Tuning a nanobody against a nucleotidyltransferase family protein

The starting design was a nanobody modelled against a nucleotidyltransferase family protein, with all three CDR loops touching a patch of helices, strands and loops. All structures and binding effects described here were computed, not measured. Residues are numbered sequentially along each chain, without an antibody numbering scheme.

Target sequence: MTIPSFDENGNLPPGVHWATWDEFKQRFGSTLRRSRMIEGLKQAMEALKASGCRTIYVNGSFVTDKLNPGDFDACWDSETVDFRLLRMIAPTLLDMNDKRRGQKARYGGEFFQSDWIVDEAGTTALDLFQTDKQQQRKGIIAIDLQRWEP

Starting nanobody: QVKLEESGGGSVQTGGSLRLTCAASGRISRNLQMGWFRQAPGKEREFVSGINWDEVGIGYADSVKGRFTISRDNAKNTVDLQMNSLKPEDTAIYYCAAFFVRLNSDWYGRALYWGQGTQVTVSS

This is the structural model for those sequences.
């Protein structure tokens, strides 16, 4: 699997781009700040995998050409998740309070369920993550947690 | 076709507690959040608390955090708001709502269904 080059706007081209964790770290973990954010994301992925999550999608300035992004946005597939286990081992991933301040402090980014609906047209969080502020399509990274061995 | 009915409102002194219940008639999509908004006299309706269908994704407004607890019973099709340590500033009409998620700043979005409201009055 190969992560494509950034487009003219510094974004991934439109589409869901599957990457291994090692490919993701190699592409997006090049600075000290990015490396710390990678560690936060890894800790969230461990809890999600342990709870039965199969896929996480990573978005935001983290998956752009910015040298030092502020944070990341991620959404995760809830279909196979044992929510009671997730709440026991990583309750902060379910804490939506204070504009996700707790999530940002614990993991370095914000986490949402990928299938949450945001409007009457049935737009999901995953759909919204694949559009920019000008409502143009952009790419997102997907990581298969079932195939990942931390 | 979905109707939301609130109950449990009333009058209480500062420091007291009340429990609000919202009963839904009809089917609510599992992807809608449910929760509570309130409107004080002369003010805009504001978010209080919300909970998703899995009973784990929970949000609170800063002004009620630590004092209010939301819970959901999908078998009974109800959502409860336990309100403790009530203050005169909590006086408002409380509305049950079913609403969309918003991902940018606050996580709640536009409400699709509203209840009729129940009055909560907190006296000093």
């Amino acid at each position: 699997m190969t992560i494509p080059s950034f487009d003219e706007n510094g974004n991934l081209p439109p589409g869901v781009h599957w990457a291994t964790w090692d490919e993701f770290k190699q592409r997006f973990g090049s600075t000290l700040r990015r490396s710390r954010m990678i560690e936060g994301l890894k800790q969230a992925m461990e809890a999600l995998k342990a709870s039965g999550c199969r896929t996480i999608y990573v978005n935001g300035s983290f998956v752009t050409d910015k040298l030092n992004p502020g944070d990341f946005d991620a959404c995760w597939d809830s279909e196979t998740v044992d929510f009671r286990l997730l709440r026991m081992i990583a309750p902060t991933l379910l804490d939506m309070n204070d504009k996700r301040r707790g999530q940002k402090a614990r993991y370095g980014g914000e986490f949402f369920q990928s299938d949450w609906i945001v409007d009457e047209a049935g737009t999901t969080a995953l759909d919204l993550f694949q559009t920019d502020k000008q409502q143009q399509r952009k790419g997102i990274i997907a990581i298969d947690l079932q195939r990942w061995e931390p | 076709q979905v109707k939301l009915e609130e109950s449990g409102g009333g009058s209480v002194q500062t420091g007291g507690s009340l429990r609000l219940t919202c009963a839904a008639s009809g089917r609510i999509s599992r992807n809608l959040q449910m929760g509570w908004f309130r409107q004080a006299p002369g003010k805009e309706r504001e978010f209080v608390s919300g909970i998703n269908w899995d009973e784990v994704g929970i949000g609170y407004a800063d002004s009620v955090k630590g004092r209010f607890t939301i819970s959901r019973d999908n078998a009974k099709n109800t959502v409860d708001l336990q309100m403790n340590s009530l203050k005169p500033e909590d006086t408002a009409i409380y509305y049950c709502a079913a609403f969309f998620v918003r991902l940018n700043s606050d996580w709640y979005g536009r409400a699709l269904y509203w209840g009729q409201g129940t009055q909560v009055t907190v006296s000093s």

In CDR3, L103 sat among the target's F112, V118, A125, L128 and F129, while V101 paired its backbone with target I117. In CDR2, V56 rested against the target's F83, R87 and L94, and in CDR1, N31 touched target I117. Each step made one or two swaps in the current lead, the best design up to that point.

With N to Y at position 31 and G to F at position 59 in place, the binder was predicted to underperform the starting design. N31 had leaned on target I117, and G59 had grazed target N97. The variant could not be placed reliably, so crowding by either new ring was only a possible explanation.

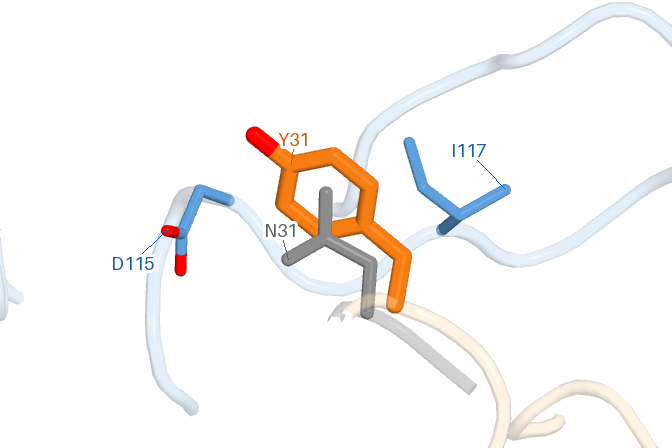
N to Y at position 31 near target D115 and I117, with the old side chain gray, the new one orange and target residues blue. Each close-up shows one of several predicted models, with close polar atoms joined by dashes; the text counts only contacts that most of the models share.

Swapping Q to F at position 33 and V to Y at position 101 lowered predicted affinity. Both original residues lay by target W116, Q33 only just, and V101 also made the backbone hydrogen bond to target I117. Larger side chains may have disturbed that pairing, but no dependable pose emerged to show it.

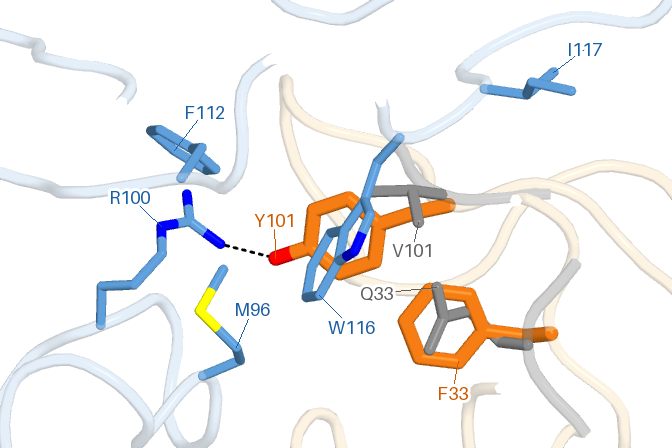
V to Y at position 101 and Q to F at position 33, with target residues including F112, W116 and I117.

Changing F to L at position 100 and W to D at position 107 was predicted to impair binding. F100 had covered the target's loop from I117 to E120, and W107 had touched target M96. A carboxylate is a poor partner for methionine, though with the binding mode uncertain, neither swap could be blamed alone.

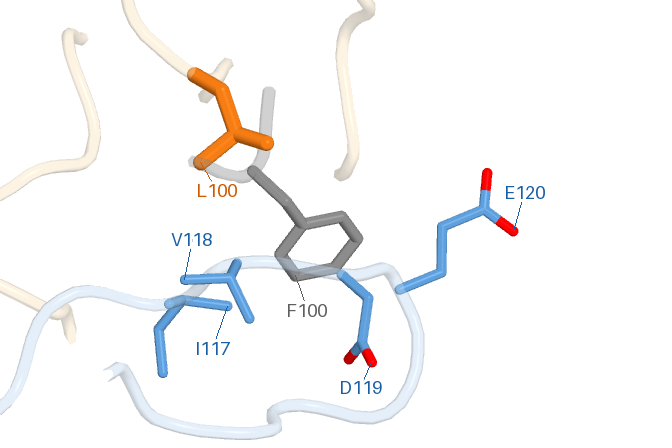
F to L at position 100 beside target I117, V118, D119 and E120.

With G to A at position 59 and L to W at position 103, the binder was expected to bind less tightly. G59 had only brushed target N97, whereas L103 occupied the hydrophobic pocket around target F112 and F129. Tryptophan may have been too large there, although the model gave no trustworthy arrangement. The starting design remained the lead.

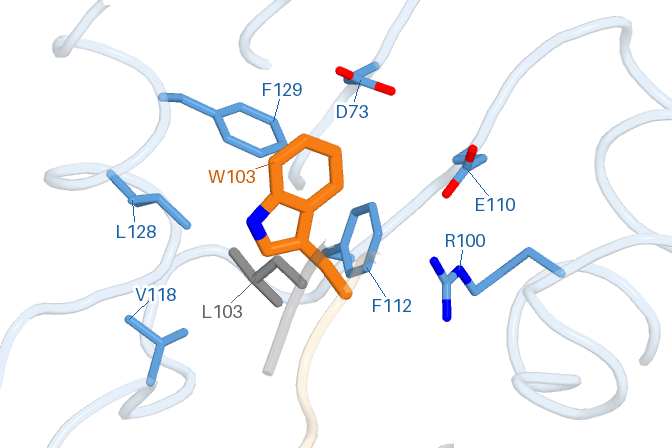
L to W at position 103, with target residues including F112, V118, L128 and F129.

After N to G at position 31 and D to N at position 54, the binder showed a large gain in predicted affinity and became the current lead. Where N31 had simply touched target I117, G31 formed a backbone-to-backbone hydrogen bond with it, perhaps because glycine allows conformations that other residues resist. N54 stayed against target F83, shedding a charge and, in this model, the hydrogen bond to target Q113. Either swap could have supplied the gain.

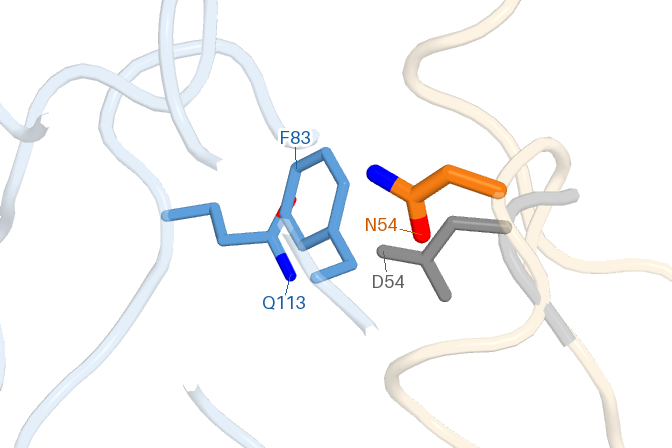
D to N at position 54 beside target F83 and Q113.

With F to G at position 100 in place, the binder roughly matched the current lead in the predictions, and the swap was not kept. The ring's contacts along target I117 to E120 dwindled to a faint touch on I117. Its broad footprint apparently brought little net benefit.

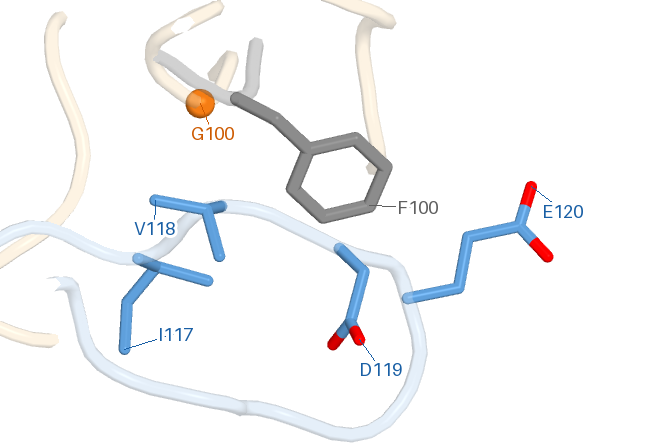
F to G at position 100 beside the target's loop from I117 to E120.

The next step, G to D at position 31 with N to D at position 52, sharply lowered computed affinity. G31 had bonded to target I117, and N52 had skimmed target Q113 and W116. No reliable complex was found. Losing glycine's flexibility, or adding acids near target D115, might have been responsible.

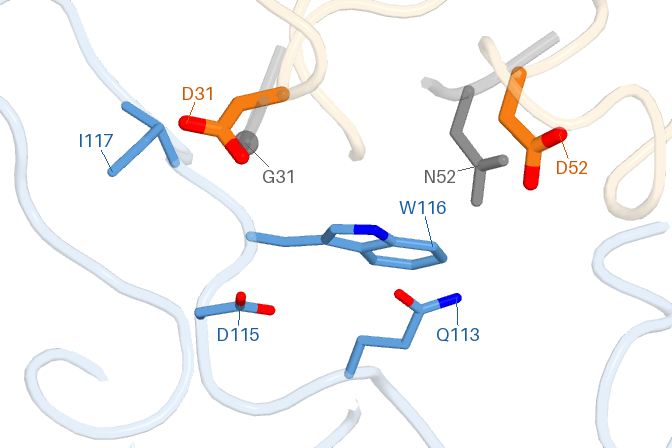
G to D at position 31 and N to D at position 52, with target Q113, D115, W116 and I117.

L to A at position 32 was predicted to impair binding severely. L32 had nestled against target I117, and the alanine variant had no well-defined placement. Because this swap came alone, it suggested that leucine's bulk mattered, either to cover that isoleucine or to hold CDR1 in shape.

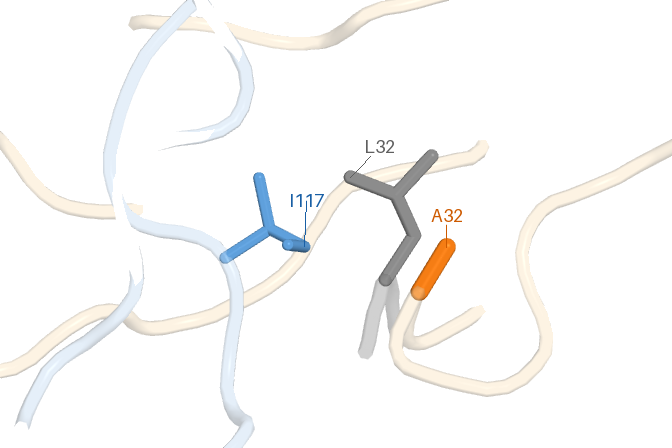
L to A at position 32 beside target I117, with the variant laid onto the earlier design's pose.

With W to V at position 107, the binder was expected to bind about as tightly, and the lead kept its tryptophan. Valine lost the contact with target M96, while binder I58 gained one with target W116, which may have compensated.

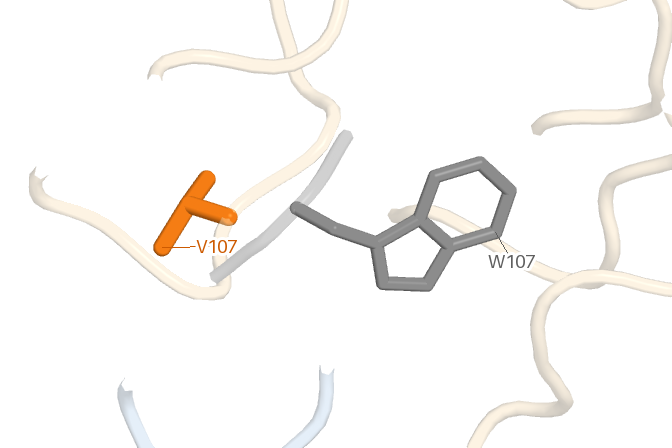
W to V at position 107, with the old binder laid onto the new pose and no target residue close enough to draw.

After G to S at position 57, the binder showed a gain in modelled affinity and took over as lead. Glycine had hardly reached target L94, whereas serine settled against target W116. A small side chain seemed to fill spare room beside the indole ring.

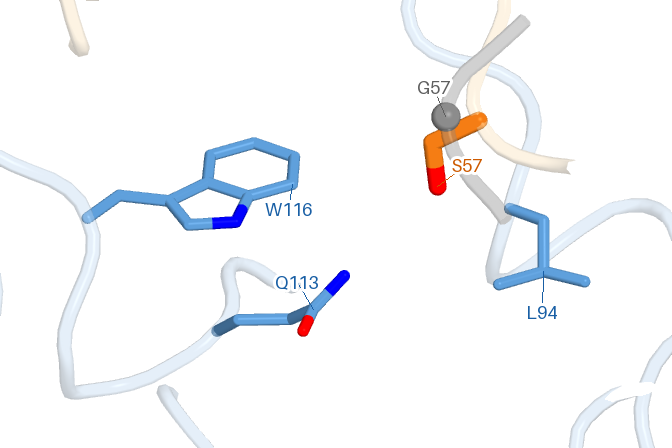
G to S at position 57, with target L94, Q113 and W116.

With G to R at position 31 and L to F at position 32 in place, the binder was predicted to fall far short of the current lead. F32 still met target I117, and R31 lay against target D115 and I117, but glycine's backbone hydrogen bond was gone. That loss or the added bulk may have outweighed any attraction between arginine and aspartate.

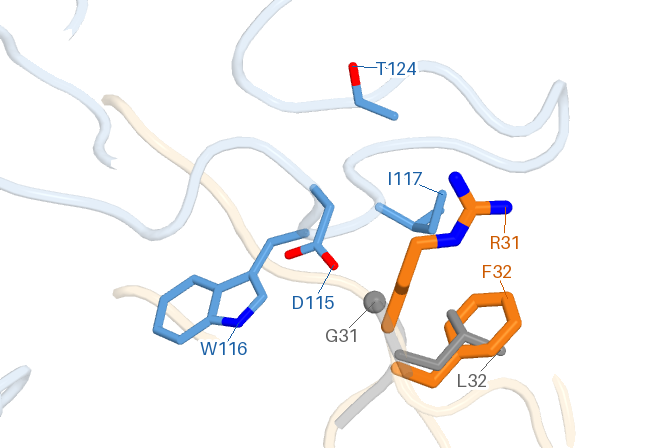
G to R at position 31 and L to F at position 32, with target D115, W116, I117 and T124.

Swapping I to T at position 58 and F to P at position 100 raised predicted affinity, and both swaps were carried forward. Position 58 went from a glancing contact with target N97 to a backbone hydrogen bond. P100 still covered target I117 to D119, though not E120, and may have stiffened CDR3. Binder S57 traded its contact with target W116 for a hydrogen bond to the backbone of target L94, while V56 lost touch with target F83 and L103 with target L128. The two swaps' contributions could not be separated.

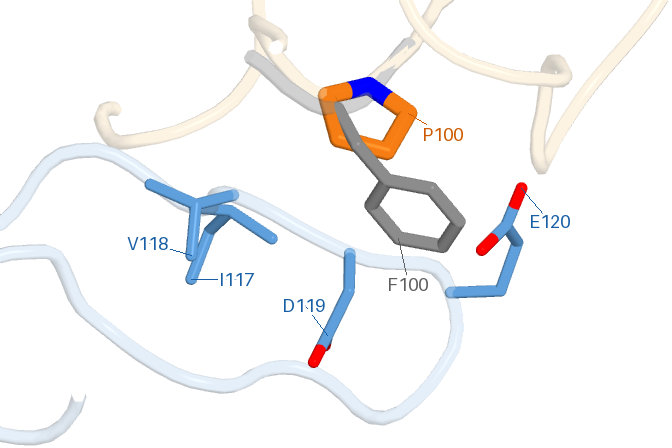
F to P at position 100 beside target I117, V118, D119 and E120.

N to A at position 52 with S to G at position 105 was predicted to improve binding, giving a new lead. A52 lay against target W116, as N52 by then had. S105 had been only grazing target K99, whereas G105 made a backbone hydrogen bond to target R100, and L103 gave up its own. Likewise, T58 paired backbones with target L94 as S57 released it and returned to target W116. V56 regained target F83, and P100 left target D119. Together, the smaller residues may have let the loops settle more closely.

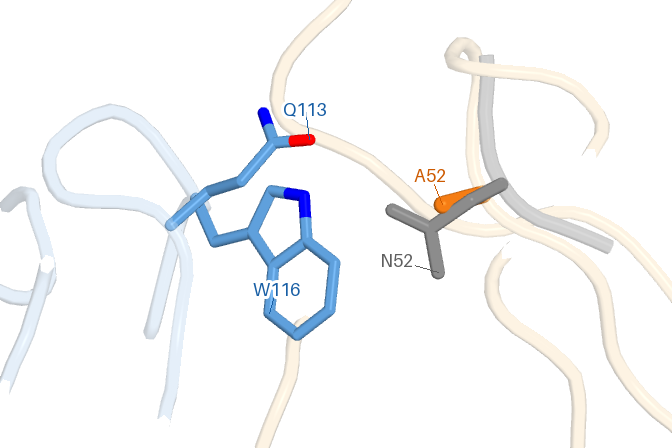
N to A at position 52 beside target Q113 and W116.

With S to A at position 57 and W to S at position 107, the binder was expected to bind far less tightly. Both old residues had touched target W116, and W107 also target M96, but neither replacement held a steady contact. The backbone pairing of T58 with target L94 disappeared too, amid shifts in CDR3 contacts. Since valine had been tolerated at 107 in an earlier lead, hydrophobic character there may have mattered more than the ring, although the swap at 57 could also have caused the loss.

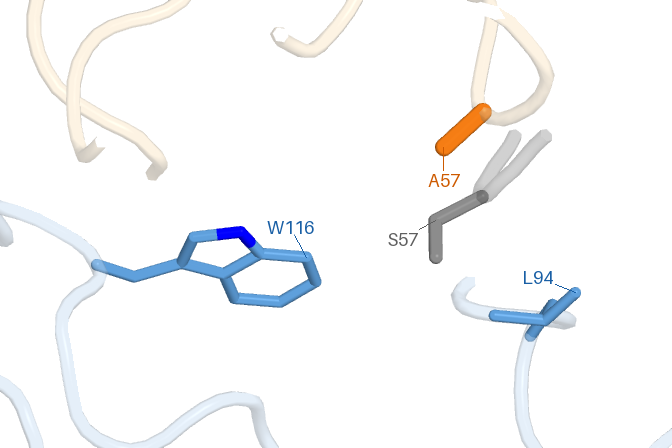
S to A at position 57 near target L94 and W116.

After N to F at position 54, the binder showed a large loss in predicted affinity. In the lead, N54 touched target F83 and hydrogen-bonded to target Q113, and phenylalanine kept only the first contact. The pose shifted, parting A52 and S57 from target W116 and V56 from target R87. New CDR3 contacts with target R100, D119 and E120 apparently could not make up for a displaced CDR2.

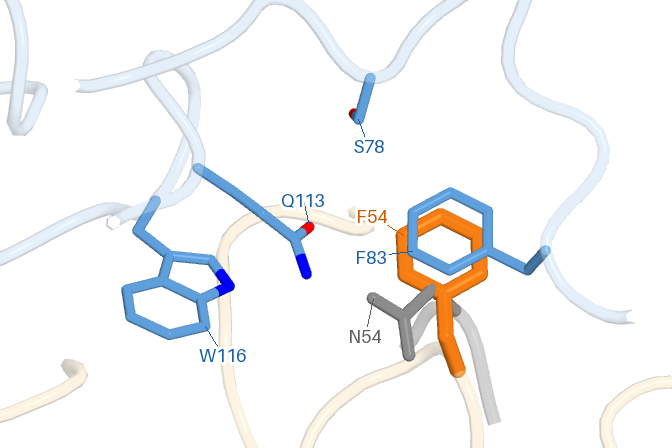
N to F at position 54, with target S78, F83, Q113 and W116.

The best design therefore carried G31, A52, N54, S57, T58, P100 and G105. It was predicted to bind far better than the start, with a confidently modelled interface.

Final nanobody: QVKLEESGGGSVQTGGSLRLTCAASGRISRGLQMGWFRQAPGKEREFVSGIAWNEVSTGYADSVKGRFTISRDNAKNTVDLQMNSLKPEDTAIYYCAAFPVRLNGDWYGRALYWGQGTQVTVSS

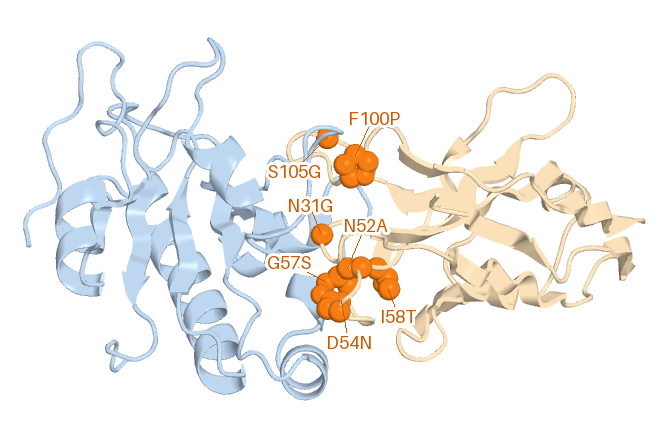
The whole final complex, with the target pale blue, the binder pale orange and side chains that differ from the start as orange spheres.

Overall, the predictions favored close backbone pairing supported by moderately sized hydrophobic side chains. Binder G31 and V101 paired with target I117, and T58 with target L94 and M96, while Y60 and G105 made backbone hydrogen bonds to target N97 and R100, respectively. The favored design kept leucine at 32 against target I117, valine at 56 against target F83 and L94, and leucine at 103 in the hydrophobic pocket. It met target W116 with small residues at 52 and 57 and a hydrophobic one at 107, and used a compact, neutral amide at 54. Position 100 needed no aromatic ring and accepted proline.

The predictions argued most directly against trimming 32 to alanine or putting phenylalanine at 54. On the weaker evidence of paired swaps, they also disfavored bulky or charged residues at 31, new aromatics at 32, 33, 59, 101 or 103, an acid at 52, and small polar residues at 107.